# Mutating a minibinder against tick salivary protein 15 Iric-2

The target was Salivary protein 15 Iric-2 from Ixodes ricinus: ASTGKNPVGDAPNGKKNNITFNFPPYVPNHHAFASSLWKLCEESTPKPEMKIVDSRTTYTRRINDLQVNFKDCTFLCKRRFDNVTLDLPKNTPCGPKNQTCENKDQCVPHIPGC

The starting design was a 76-residue minibinder: GLSLRQQLRRYLRDYVQLRRQMRDEMTPREALSMFIMIFVPDDEMAERVERATRRFIRRAERLGGSPEAMEALLNQ

Folding the sequences together gives this model.
């Protein structure tokens, strides 16, 4: 098996130091998606009831994960004094067959390389 | 394994590359905040990366502060 040759879902130009986001290929424009989650995180205020439903996100040790859970449609927002679990926008793709977070029951987990 | 210093240098290189890819969409501080959120999941490492990268940004600003100036400083 070749090591680290295939960045996930992006154009493979890889010539020179390009950073890739490790989002599923069905997410368009990974850079814009990352920026939108960052802004949601920066603008959030913690709400106890939303925090209470914090699902077990996979804290797998992958450097380029935002700790985004496409199956549960949540992401971990790591802030200066606390961490909160926030919902992904409802129009977020959460599967390869046009599933979106509006219908969470249809979302599937993303397993890179499978 | 990589030493702590080597890990921090790799994060710093990745931060500079992210700055080049984002161009003018974010200030250096905003880009650092997003970089840490995306690429540095461990809280203790995130604090170290923030401190090291802030120092690097200040050094690079004496050279103009562009991503190119940052890259040149990295290659020394």

All structures and outcomes here came from computational predictions, so real binding may differ.

1. The first variant carried S33->I in binder helix 2, where the serine lay against target W38 and hydrogen-bonded to it and to target E42. The mutation was predicted to weaken binding, and the starting design remained the baseline. The variant could not be placed reliably on the target, possibly because isoleucine has no hydroxyl to make those bonds.

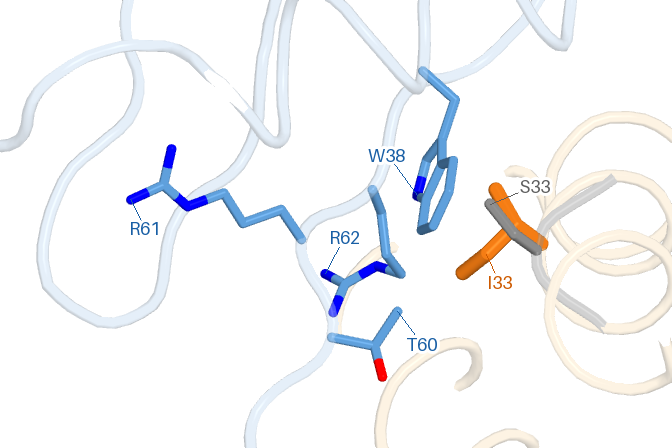
S33->I near target W38, T60, R61 and R62, with the old binder overlaid on the new pose (old side chain gray, new one orange, target residues blue). Each close-up shows one of several predicted models, with close polar atoms joined by dashes; only those that persist from model to model count as bonds in the text.

2. M37->A shortened a helix 2 side chain that touched target W38, C41, L66 and F75. Computed binding went up, making this the baseline. The binder shifted, and its A37 formed a backbone-to-backbone hydrogen bond with target I63. Binder I36, P41 and D43 gained contacts with target T60, R62 and Y59, respectively, while binder S33 lost its bond to target W38. The benefit probably came from this repositioning.

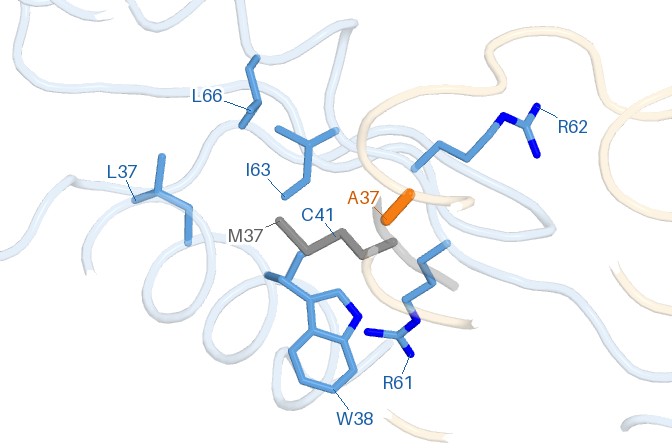
M37->A among target L37, W38, C41, R62, I63 and L66.

3. Next came A37->M and I38->F in helix 2, with D42->S in the following loop. Binder A37 had bonded to the backbone of target I63, I38 had touched target F21 and L66, and D42 had grazed target R62. The combination was expected to enhance affinity greatly and became the baseline. The restored methionine kept the backbone bond while contacting target W38, C41, E42 and R61 through I63. The phenylalanine met target F21, A34 and I63, and binder S33 bonded to target W38 and E42. Fuller hydrophobic packing was a likely reason, although this variant could not separate the three mutations.

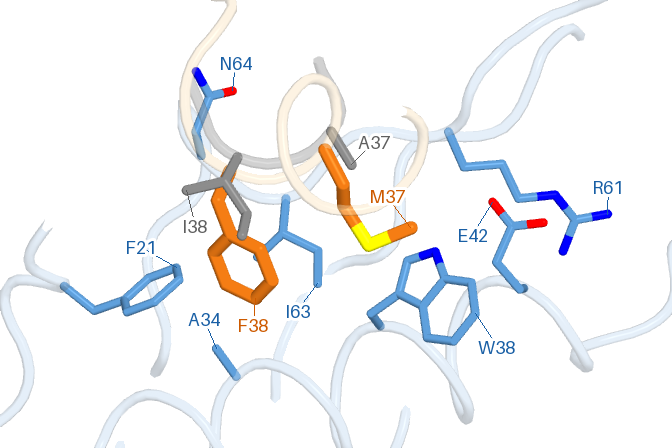
A37->M and I38->F with target F21, A34, W38, E42, R61 and I63.

4. L32->A and F39->Q both fell in helix 2, where L32 had no lasting target contact and F39 rested on target I19 and F21. The pair was predicted to strengthen binding and was carried into the baseline. Binder A32 also stayed clear of the target, while Q39 retained only the contact with target I19. The contacts did not explain the gain, though a polar amide may suit this spot better than a bulky ring.

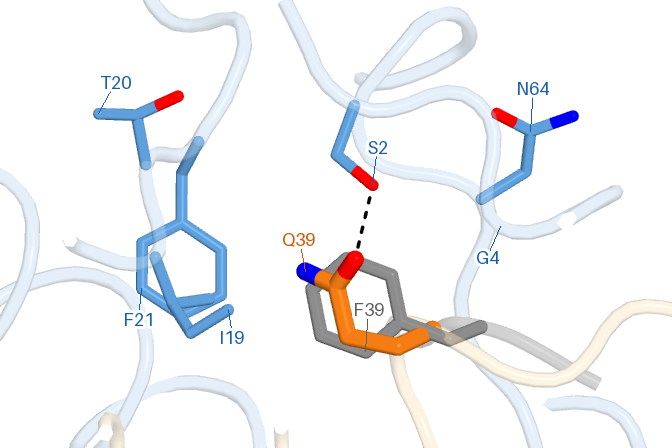
F39->Q beside target I19, T20, F21 and N64.

5. This variant combined R10->H, M34->V and E50->Q, in helices 1, 2 and 3. Binder R10 had touched target P7 and formed a salt bridge with target D10, M34 had covered target A34, S35 and W38, and E50 had brushed target T58 and T60. Computed binding went down, so the baseline stayed. The histidine made no steady contact, and the valine reached only target W38. These losses may have outweighed the glutamine's new hydrogen bonds to target T58 and T60.

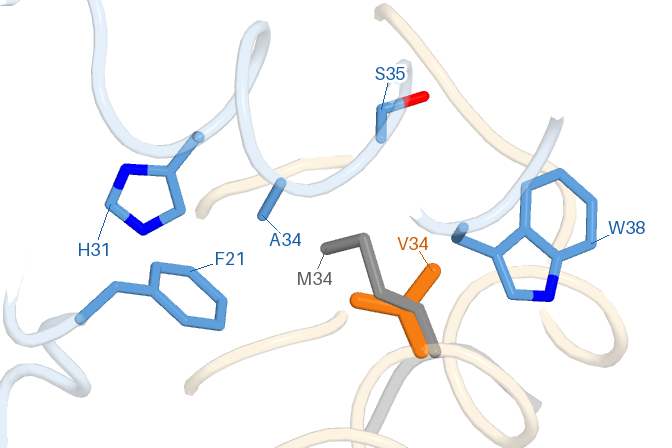
M34->V with target F21, H31, A34, S35 and W38.

6. R13->H and Q21->W in helix 1 came with P41->W in the loop after helix 2. Binder R13 had paired with target D10, and Q21 had touched target N18 and hydrogen-bonded to target I19 and H31. Binder P41 had leaned on target K5, with its backbone bonded to target R62. The set was expected to reduce affinity sharply and was dropped. No dependable pose emerged. Crowding by two tryptophans and the loss of polar contacts were both plausible causes.

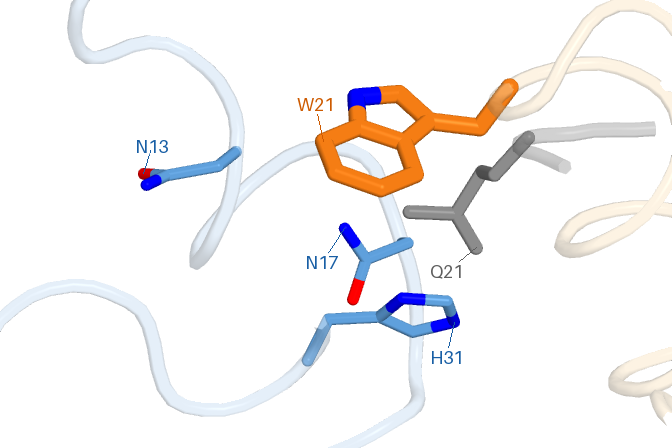
Q21->W near target N13, N17 and H31, with the old binder overlaid on the new pose.

7. V40->W changed a residue in the same loop whose backbone hydrogen-bonded to target R62. Computed binding fell steeply, and the baseline kept valine. The model found no convincing arrangement for the complex, perhaps because the large indole could not fit with the loop in its bound shape.

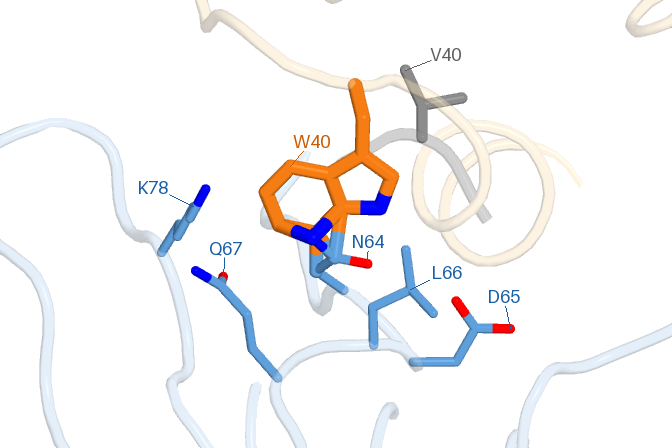
V40->W near target N64, D65, L66, Q67 and K78, with the old binder superimposed on the new pose.

8. F38->I returned a helix 2 position to its starting residue, replacing a ring that contacted target F21, A34, I63 and D65. This was predicted to weaken binding greatly and was not kept. The binder's placement became uncertain. Earlier designs had docked with isoleucine, but the baseline apparently relied on the larger ring, suggesting that F38 contributed to the gain in variant 3.

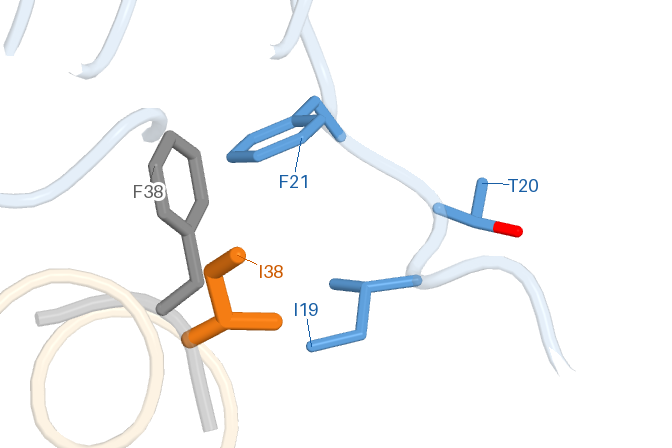
F38->I near target I19, T20 and F21, with the old binder overlaid on the new pose.

9. D43->Q altered the start of helix 3, where the aspartate formed salt bridges with target R62 and K78 and both touched and hydrogen-bonded to target Y59. Expected affinity declined, leaving the baseline in place. The glutamine still lay against target Y59 but made none of those polar interactions, which suggested that negative charge mattered here.

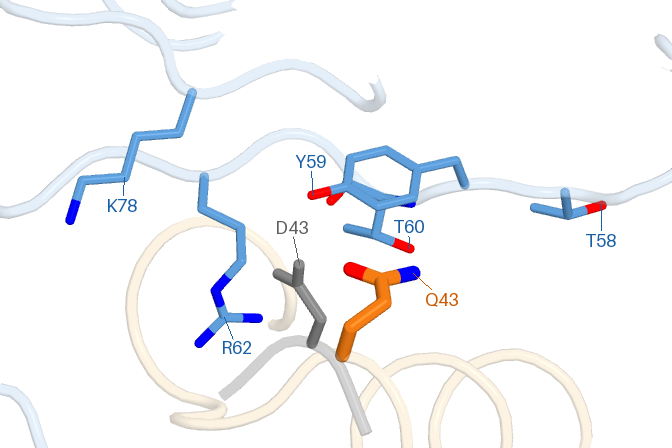
D43->Q with target T58, Y59, T60, R62 and K78.

10. P41->E and D43->E put glutamates in the loop and at the start of helix 3. The proline had contacted target K5 and R62, and the aspartate target Y59, R62 and K78. Computed binding went down markedly, and neither mutation was retained. Both glutamates engaged target R62, and binder E43 still bonded to target Y59, but the contacts with target K5 and K78 disappeared. Binder Q17 and Q21 also stopped packing against target I19. A looser loop or an overlong acidic side chain may have disturbed the fit.

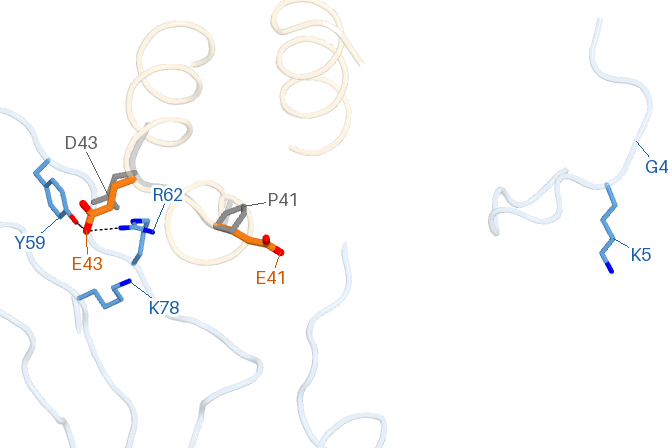
P41->E and D43->E with target G4, K5, Y59, R62 and K78.

11. Q17->S, I36->T and D43->W spanned helices 1, 2 and 3. Binder Q17 had lain along target K16, N17 and I19, I36 had touched target T60, and D43 had engaged target Y59, R62 and K78. Together they were expected to reduce affinity substantially, and the baseline stood. No trustworthy pose resulted. Losing the aspartate's charge probably contributed, as in variant 9, but the two smaller side chains could also have cost packing.

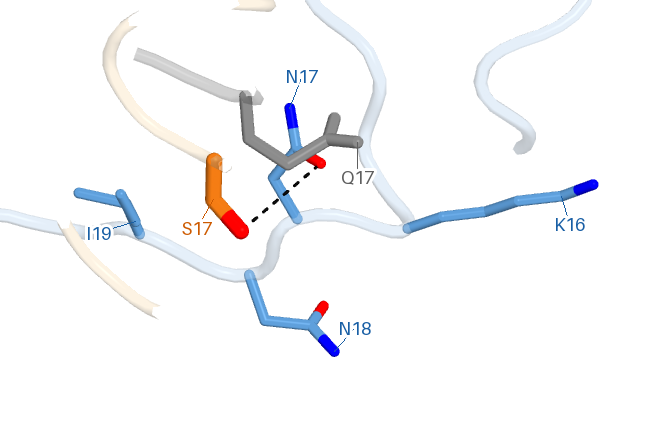
Q17->S beside target K16, N17, N18 and I19.

12. S33->D placed a charge in helix 2, where the serine touched and hydrogen-bonded to target W38. A large drop in computed binding followed, so serine stayed. The aspartate still touched target W38 but lost the hydrogen bond, and nearby target E42 may have repelled it. Together with variant 1, this pointed to a preference for a small, neutral hydroxyl side chain.

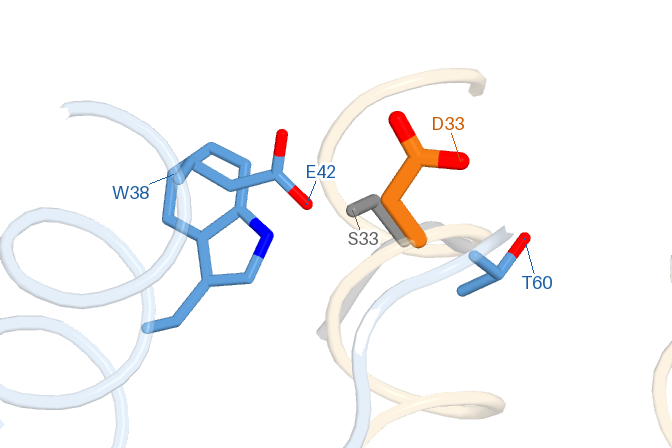
S33->D with target W38, E42 and T60.

13. Q39->F restored the original helix 2 residue where glutamine contacted target I19. The reversal was predicted to weaken binding and was set aside. The ring reached target I19 and F21 again, but binder Q21, F38 and D43 lost interactions with target H31, D65 and K78, respectively. Accommodating it seemingly cost contacts elsewhere. Since binder A32 was unchanged, this supported a role for glutamine in the gain of variant 4.

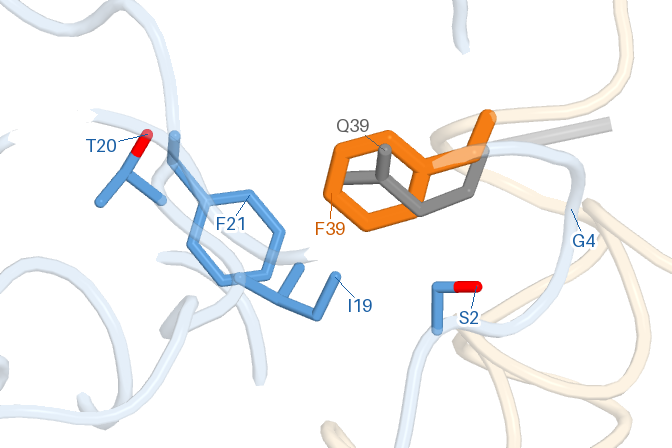
Q39->F beside target S2, G4, I19, T20 and F21.

14. Q7->R in helix 1 was combined with R29->Y and Q39->N in helix 2. Binder Q7 had skimmed target P7, R29 had no regular partner, and Q39 had rested on target I19. Computed binding went down, and the baseline was unchanged. Neither the arginine nor the tyrosine held a target contact, and the asparagine only grazed target K5 and I19. Binder Q17 and Q21 lost their packing on target I19, and D43 its bridge to target K78. Asparagine may have been too short, though its effect was not isolated.

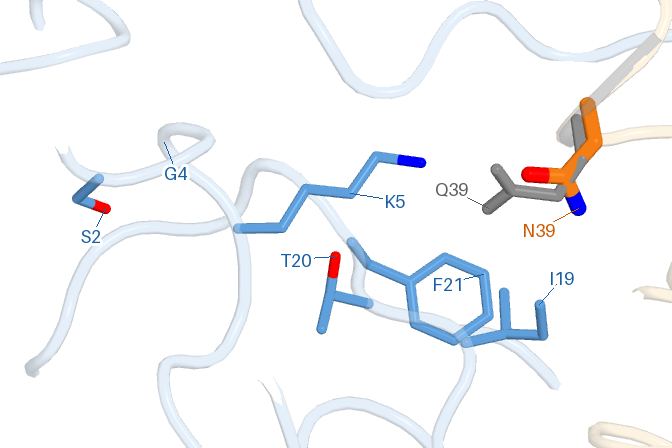
Q39->N beside target G4, K5, I19, T20 and F21.

The best design overall was variant 4, which differed from the start by L32->A, I38->F, F39->Q and D42->S and was predicted to bind far more strongly: GLSLRQQLRRYLRDYVQLRRQMRDEMTPREAASMFIMFQVPSDEMAERVERATRRFIRRAERLGGSPEAMEALLNQ

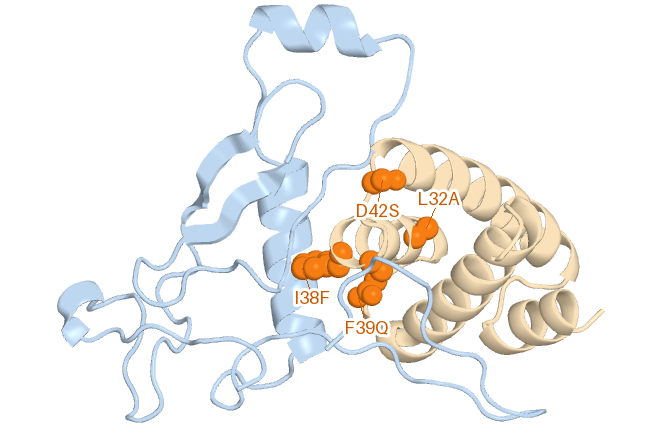
The final complex, with the target pale blue, the binder pale orange and side chains that differ from the start as orange spheres.

For this target, the predictions favored a hydrophobic face on binder helix 2, with M34 and M37 against target W38 and an aromatic F38 against target F21, A34 and I63. Position 37 needed a cautious reading: alanine beat methionine in the starting design, and both improved designs that changed this position had its backbone bond to target I63. Beside that face, the predictions preferred serine at binder position 33 and glutamine at 39.

Polar contacts flanked this core. Binder R10 and R13 paired with target D10, Q21 bonded to target I19 and H31, the backbone of binder residues 40 to 42 held target R62, and binder D43 bridged target R62 and K78. The predictions argued against isoleucine or aspartate at binder position 33, isoleucine at 38, phenylalanine at 39, tryptophan in the loop at 40, and loss of the negative charge at 43.